# Recognizing a bacterial nucleotidyltransferase with a nanobody

This site on a bacterial nucleotidyltransferase domain-containing protein poses a mixed chemical problem. An extended N-terminal segment offers backbone groups for hydrogen bonding, a nearby strand presents hydrophobic side chains, and a helix carries positively charged arginines. A binder must accommodate all three on one surface.

Target sequence: MPELQVEPKDLRIIQRILRTLVPGMEVWAFGSRVHGENLKPFSDLDLVVISPVPLPCLQMLDLKEAFTESDLPFKVDLLDWSTLGESFRKKIAQSYLVVQLS

Starting nanobody: QVKLEESGGGLVQAGRSLRLSCAASEHSLFKADMGWFRQAPGKERESVAVILSPRIFTSYADSVKGRFTISRDNAKKTLYLQMNSLKPEDTAVYYCAAENEVTVEYASWGQGTQVTVSS

Backbone model:
Amino acid sequence: MPELQVEPKDLRIIQRILRTLVPGMEVWAFGSRVHGENLKPFSDLDLVVISPVPLPCLQMLDLKEAFTESDLPFKVDLLDWSTLGESFRKKIAQSYLVVQLS
Amino acid sequence: QVKLEESGGGLVQAGRSLRLSCAASEHSLFKADMGWFRQAPGKERESVAVILSPRIFTSYADSVKGRFTISRDNAKKTLYLQMNSLKPEDTAVYYCAAENEVTVEYASWGQGTQVTVSS
Repeated sequence: MPELQVEPKDLRIIQRILRTLVPGMEVWAFGSRVHGENLKPFSDLDLVVISPVPLPCLQMLDLKEAFTESDLPFKVDLLDWSTLGESFRKKIAQSYLVVQLS
Repeated sequence: QVKLEESGGGLVQAGRSLRLSCAASEHSLFKADMGWFRQAPGKERESVAVILSPRIFTSYADSVKGRFTISRDNAKKTLYLQMNSLKPEDTAVYYCAAENEVTVEYASWGQGTQVTVSS
């Protein structure tokens, strides 16, 4: 069974933020906390919102601010799928976990 | 509502293993996140391991990572915690819990099972 490399207490914080600020949107985790390579205790968590069009600027700002003000012991790198280049999208799709379904 | 009942606790020597079971009364396991929590004397209750549904991935507390494994048998409506390489620090009452999809909180809790690890 695949594992997301964050503690359950932190995962609950992440889930509450996402459900509040991007309800009904699919969100993926990727990077070192998913594949485990070069993982450090304070490695960033990489998240991407799987949006068909760019998220409104205010929505993205609110989401980033919520993570910054949270009690998480690491930073969250938040991306918008619709603004990513094709090559980077392919890299993300190689290894990810779905942390919120639409 | 989901009713939860833990079993499998007991007294064991350090380095040994235990397997906890949590029987659920309803099939809603497929729609709820579930987890194991523990509370040691004089400490706050902490989450140990969770399994997210329907996305089907797990998360572990750093203190148990590599030693404990959460699993689910949907046919038996049972959540498990396999605890290997037990340490005295794992001594606690262990609870299973399920999320209430409406409130996004762990709202259904078992009565707990004592795990005591002697050195």

Every structure here is predicted, and every verdict on binding comes from computed assessment of those structures rather than from measurement. Numbering is sequential along each chain, not by an antibody convention. Replacements are always in the nanobody, and each mutant is made from and compared with the running best, initially the starting design.

## 1. R55->V/I56->Y/F57->W/V104->Y

This mutant comes out far behind in the prediction and cannot be placed reliably on the target. In the starting CDR2, R55 lies along target V98, V99 and L101, I56 meets target M1, and F57 nestles among target P2, L4, L97 and V99. In CDR3, V104 rests against target R19. Three larger rings may crowd the interface, but their effects cannot be separated.

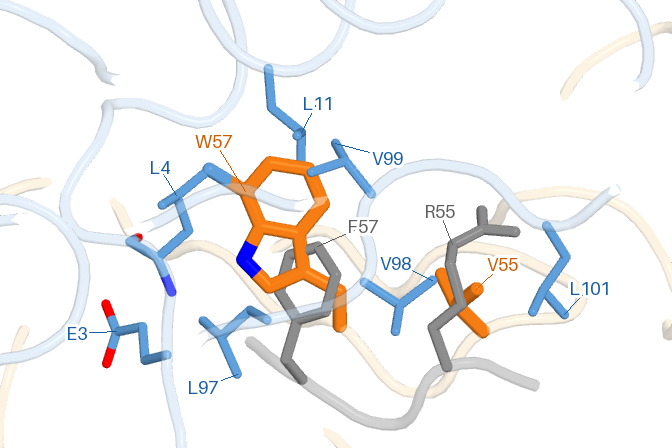
F57->W and R55->V near target L4, L97, V98 and V99, with old side chains gray, new ones orange and target residues blue. Each close-up shows one of several predicted models, with close polar atoms joined by dashes; the text goes by what most predictions agree on, which may be fewer bonds.

## 2. L52->Q/V104->L

The pair is predicted to diminish binding sharply, and no dependable complex emerges. L52 of CDR2 touches target L11, so glutamine brings a polar amide to a hydrophobic contact. Leucine at 104 needs more room beside target R19. Either could be responsible.

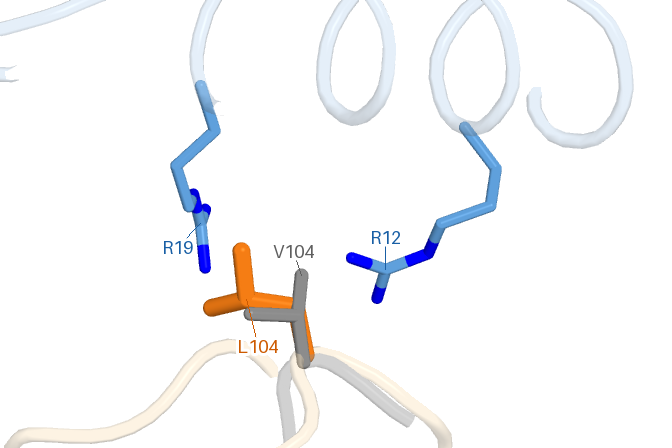
V104->L beside target R12 and R19, overlaid on the earlier pose.

## 3. T58->H/S59->I

By the model, this mutant is much less likely to bind, and its position is uncertain. In CDR2, T58 pairs backbone to backbone with target P2 and L4, while S59 hydrogen-bonds to the backbone of target V6. Both replacements remove hydroxyls and add bulk, which may disturb this close approach of the chains.

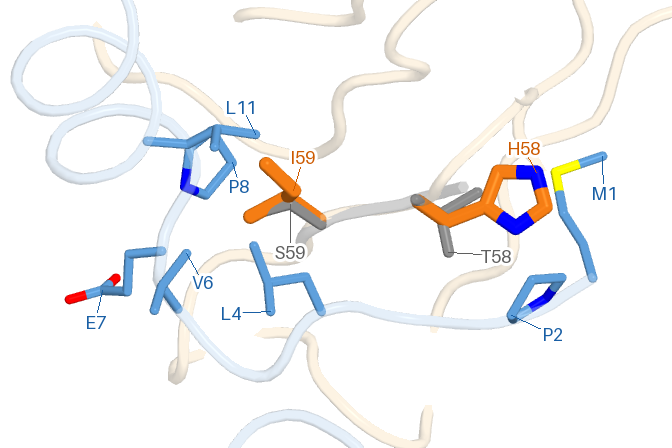
T58->H and S59->I along target P2, L4 and V6, overlaid on the earlier pose.

## 4. L52->V/P54->G/I56->N/Y106->F

These replacements come out ahead in the prediction, and the mutant becomes the running best. In CDR2, V52 and G54 only graze target L11 and L101, respectively, where the old residues made fuller contact. N56 still meets target M1. In CDR3, F106 loses tyrosine's hydrogen bond to target R12 but keeps its ring against that arginine.

Lighter contacts do not themselves explain a gain. A trimmed CDR2 may settle more easily, since F57 now also reaches target L11 and D33 of CDR1 forms a salt bridge with target R12. No single replacement can be credited.

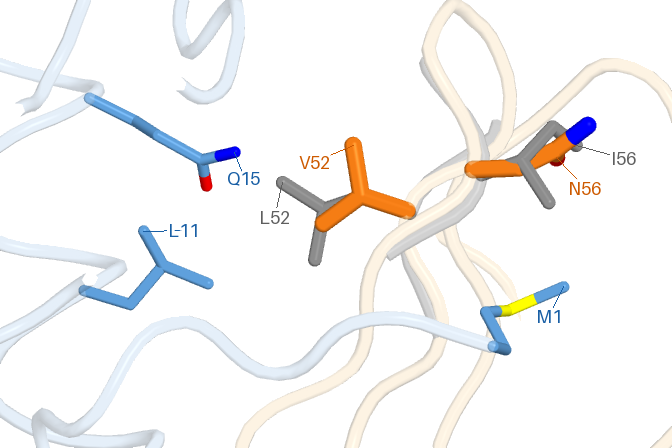
I56->N and L52->V near target M1, L11 and Q15.

## 5. D33->E/F57->L/T58->L/S59->G

Predicted binding falls steeply, with no trustworthy pose. Glutamate keeps the charge of D33 but extends its reach, possibly misaligning the bonds to target R12 and Q15. The other replacements remove the ring at 57 and the hydroxyls at 58 and 59, all facing the target's N-terminal segment.

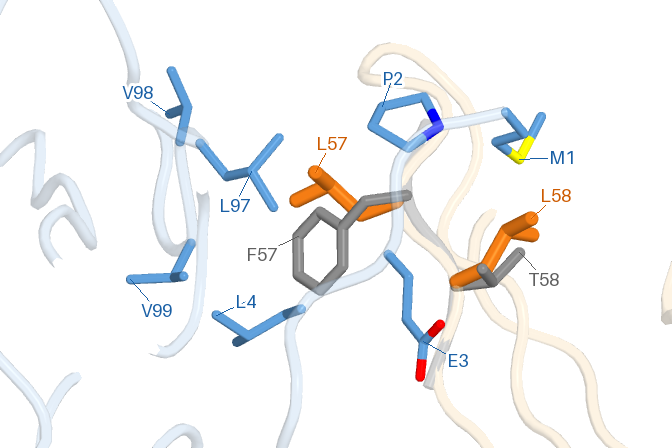
F57->L and T58->L near target P2, L4 and L97, overlaid on the earlier pose.

## 6. R55->S/F57->H/E101->I/V104->T

The prediction puts this mutant far behind and leaves its docking unresolved. Histidine brings polar nitrogens into the hydrophobic surroundings of F57, a plausible cost. Serine shortens the side chain touching target V98. In CDR3, the replacements alter E101, whose backbone bonds to target R19, and V104, which lies against the target helix.

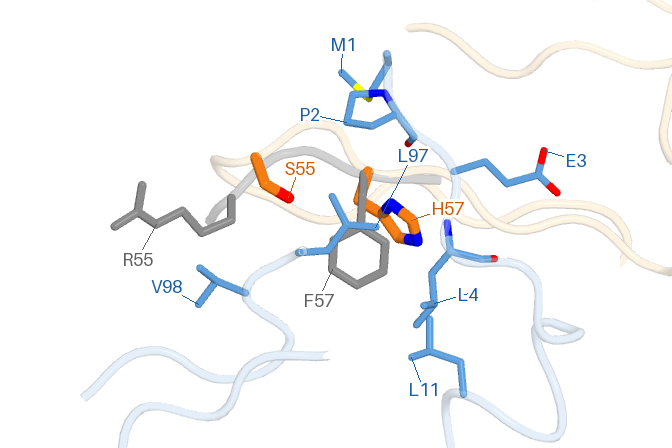
F57->H and R55->S near target L4, L11, L97 and V98, overlaid on the earlier pose.

## 7. E99->T/F106->G

This pair is far less likely to bind, by the model, which finds no convincing arrangement. Both CDR3 residues engage target R12, E99 through a salt bridge and F106 through its ring. Removing the charge and the ring together probably leaves that arginine poorly matched.

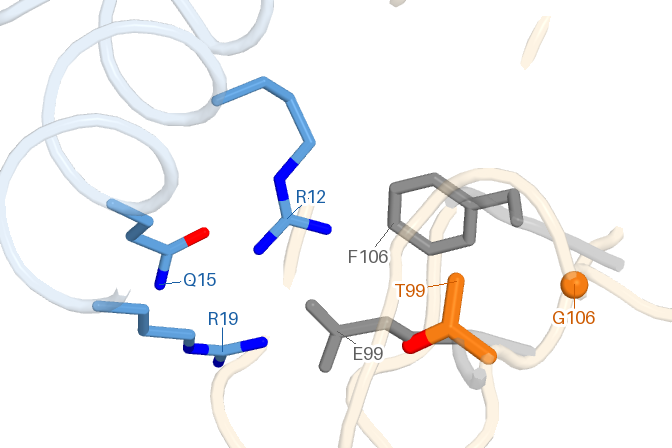
E99->T and F106->G near target R12, Q15 and R19, overlaid on the earlier pose.

## 8. V50->R/F57->L

A large loss of binding is predicted, and the complex is ill defined. V50 of CDR2 makes a compact nonpolar contact with target P8. Arginine brings length and positive charge there, close to target R12, while leucine gives up the broad aromatic face at 57.

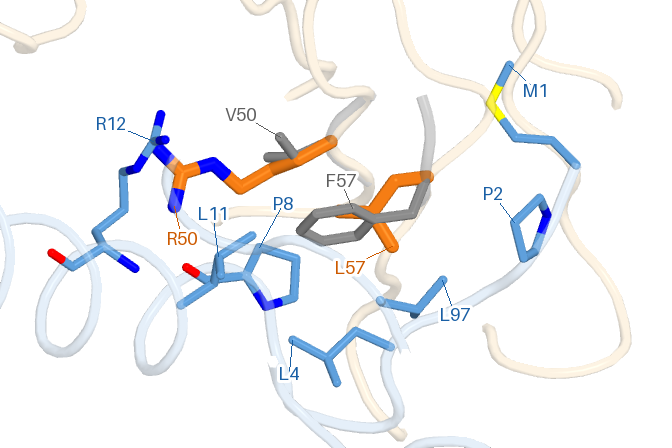
V50->R and F57->L near target L4, P8, L11 and R12, overlaid on the earlier pose.

## 9. D33->L/R55->Y/S59->W/V104->H

The mutant trails far behind in the prediction, without a credible placement. Leucine cannot reproduce the polar bonds of D33 to target R12 and Q15. Tryptophan may be too large for the space S59 occupies by target V6 and P8. New rings beside target V98 and R19 further obscure the cause.

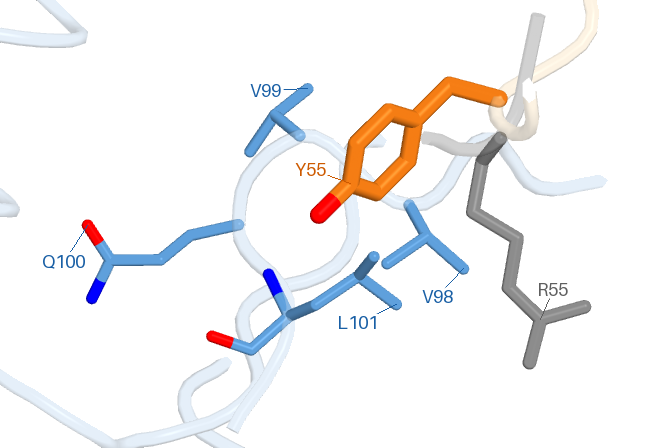
R55->Y beside target V98, V99 and L101, overlaid on the earlier pose.

## 10. R55->K/S59->G/E101->Y/F106->K

These replacements are predicted to diminish binding greatly, leaving the orientation in doubt. Lysine preserves the charge at 55, but glycine removes the hydroxyl at 59. CDR3 loses an acid near target R19 and exchanges the ring against target R12 for a positive charge, which may repel the arginines.

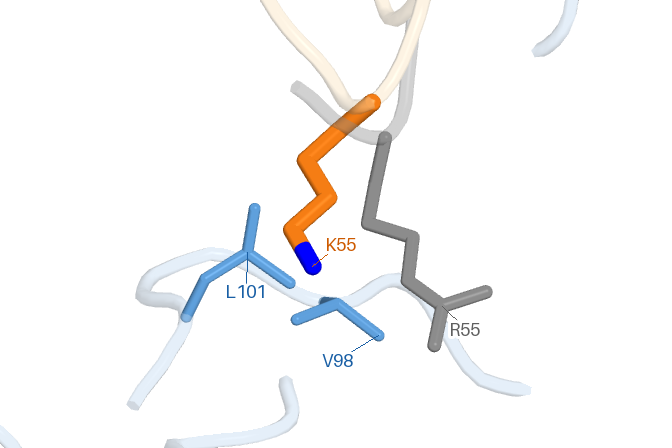
R55->K beside target V98 and L101, overlaid on the earlier pose.

## 11. E99->D/E101->R

The prediction is essentially level, so the running best stays. Aspartate preserves the salt bridge to target R12, suggesting that a shorter acid can serve at 99. R101 lacks the former backbone bond to target R19, but the nanobody's V102 now supplies one, and V104 gains contact with target R16. The loop appears to compensate.

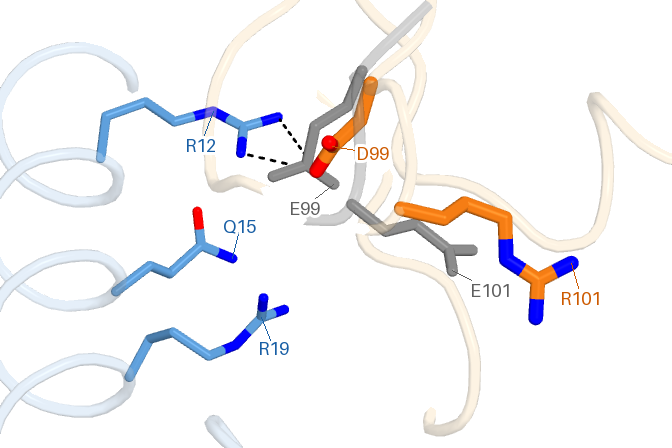
E99->D and E101->R near target R12, Q15 and R19.

## 12. R55->G/V104->G

The two glycines are predicted to boost binding and are carried into the new running best. Where V104 leaned on target R12, Q15 and R19, G104 hydrogen-bonds through its backbone to R12 and R19. Losing the side chain may let the arginines reach the main chain.

G55 scarcely contacts target V98, but it removes a positive charge from a binder facing a basic helix. The gain belongs to the pair, and comes despite the loss of N56's close contact with target M1 and E101's backbone bond to target R19.

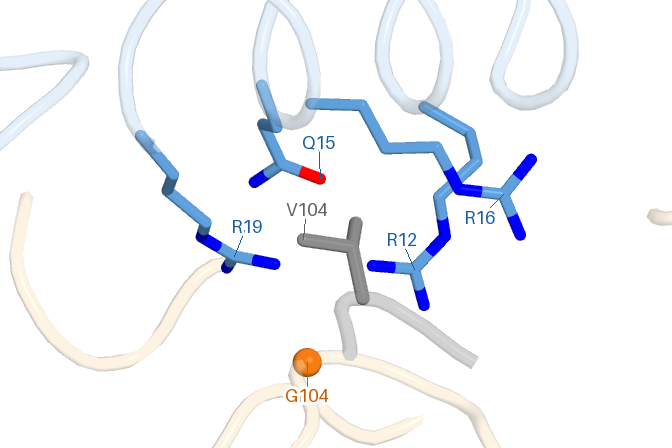
V104->G near target R12, Q15, R16 and R19.

## 13. D33->S/F57->L

This mutant falls far behind in the prediction. S33 has no persistent partner, whereas D33 hydrogen-bonds to target Q15. L57 keeps contact with target L4 and L97 but loses P2, L11 and V99. Framework D62 also loses its backbone bond to target E7. The shorter side chains seem to loosen the interface in separate places.

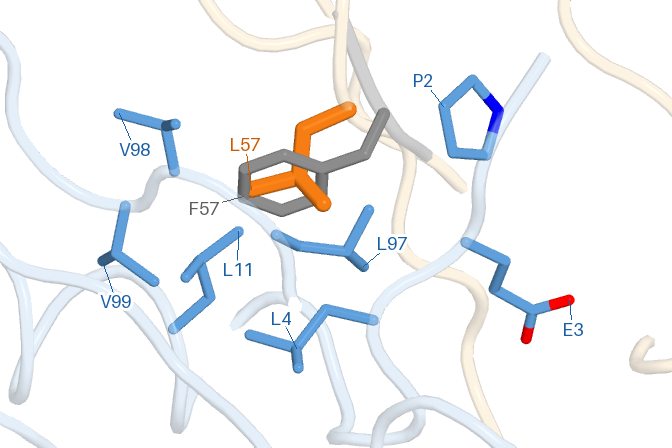
F57->L among target P2, L4, L11, L97 and V99.

## 14. I51->K/G55->N/T58->I/F106->V

By the model, binding becomes much less likely, and no pose is secure. I51 of CDR2 and T58 both touch target M1; lysine adds charge there, and isoleucine removes a hydroxyl. Asparagine restores a side chain near target V98, while valine takes away the ring against target R12. The contacts single out no cause.

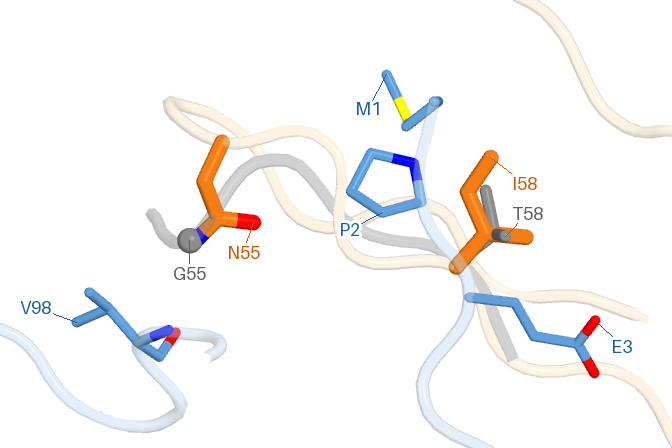
T58->I and G55->N near target M1, P2 and V98, overlaid on the earlier pose.

## 15. G55->R/N56->F

The pair comes out behind in the prediction, although its contacts are more extensive. R55 stretches along target V98, V99, Q100 and L101, while F56, like asparagine, only brushes target M1 and P2. The contacts do not explain the loss. Restored positive charge, reduced loop freedom or an exposed ring might contribute.

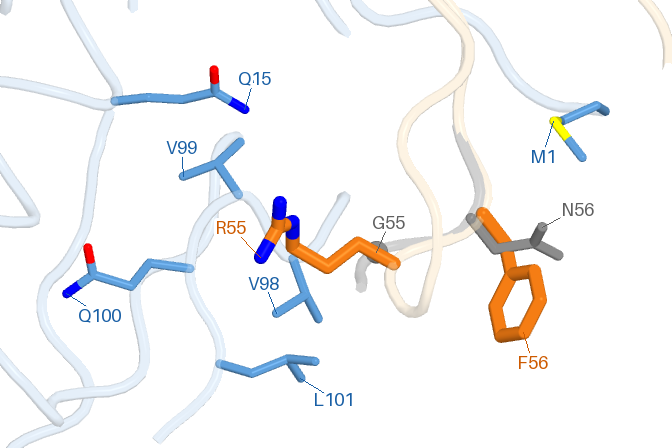
G55->R and N56->F near target M1, V98, V99 and L101.

## 16. V52->R/F57->Y

Binding is predicted to diminish severely, with no reliable docking. Arginine puts a long, charged side chain where V52 skims target L11 and Q15. Tyrosine keeps the ring at 57 but adds a hydroxyl, which may lack room or a partner among the target's hydrophobic residues.

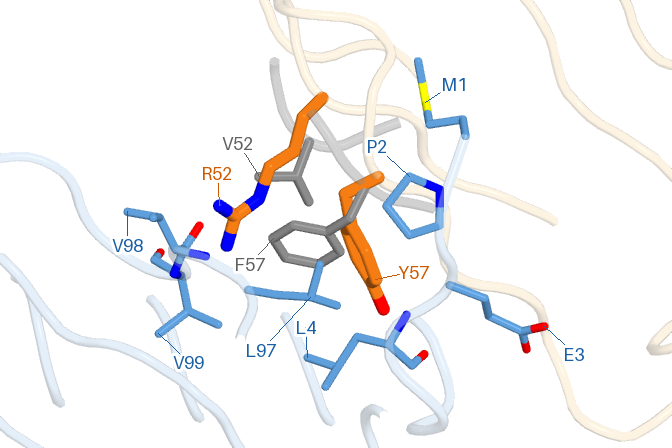
F57->Y and V52->R with target P2, L4, L97 and V99, overlaid on the earlier pose.

## 17. F30->S/G104->K

The prediction places this mutant well behind and cannot settle on a complex. Lysine introduces a positive charge just where the backbone of G104 meets target R12 and R19, so repulsion is plausible. F30 of CDR1 has no lasting target contact, but its replacement could alter loop shape.

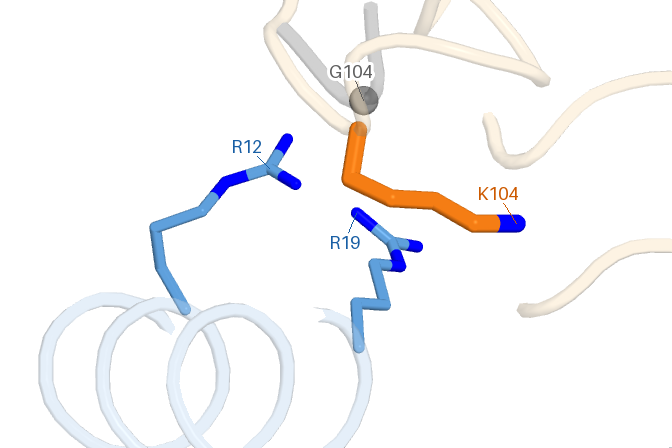
G104->K beside target R12 and R19, overlaid on the earlier pose.

## 18. G55->L/F57->V/T58->I/G104->Q

This mutant is less likely to bind, by the model. L55 gains contact with target V98, V99 and L101, and N56 regains target M1, but V57 only skims the site that phenylalanine fills. I58 keeps the backbone pairing with target P2 and L4 while losing threonine's additional bond to P2. Q104 retains the backbone bond to target R12 but merely rests against R19.

The new contacts apparently fail to repay these losses. Still, the decline is milder than in the other mutants lacking F57, so that position alone does not set its size.

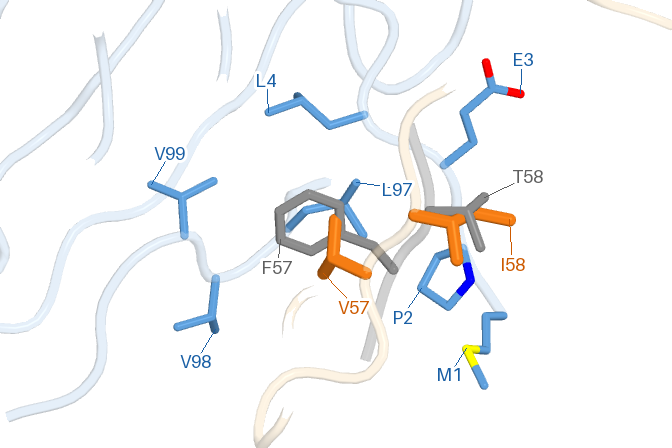
F57->V and T58->I near target P2, L4 and L97.

## What the predictions favor

The best design overall is mutant 12, carrying L52->V/P54->G/R55->G/I56->N/V104->G/Y106->F. It comes out far ahead of the start in the prediction, with a confidently modelled interface.

Final nanobody: QVKLEESGGGLVQAGRSLRLSCAASEHSLFKADMGWFRQAPGKERESVAVIVSGGNFTSYADSVKGRFTISRDNAKKTLYLQMNSLKPEDTAVYYCAAENEVTGEFASWGQGTQVTVSS

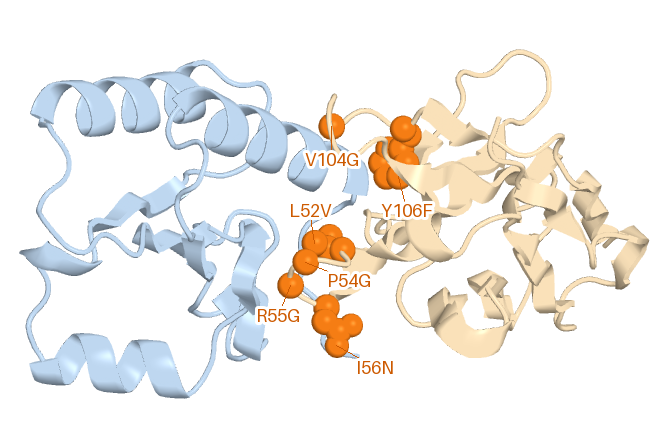
The whole final complex, with the target pale blue, the nanobody pale orange and side chains that differ from the start as orange spheres.

At the target's hydrophobic patch, the predictions favor phenylalanine at nanobody position 57, spanning target P2, L4, L11, L97 and V99. Every mutant replacing it falls behind, though always with other changes present. Along the target's N-terminal segment, they favor the small hydroxyl-bearing T58 and S59, supported by nonpolar V50 and I51. Framework S47, Y60, D62 and K65, never varied here, extend that contact.

At the target helix, the preferred partners are D33 for target Q15, an acid at 99 for target R12, a ring at 106 against the same arginine, and glycine at 104, whose backbone bonds to target R12 and R19. Small residues at 52, 54 and 55 accompany the predicted gains.

The predictions argue against bulk at 58 and 59, positive charge at 50, 52, 104 or 106, and trading the central phenylalanine for extra contact along the edge of the target strand.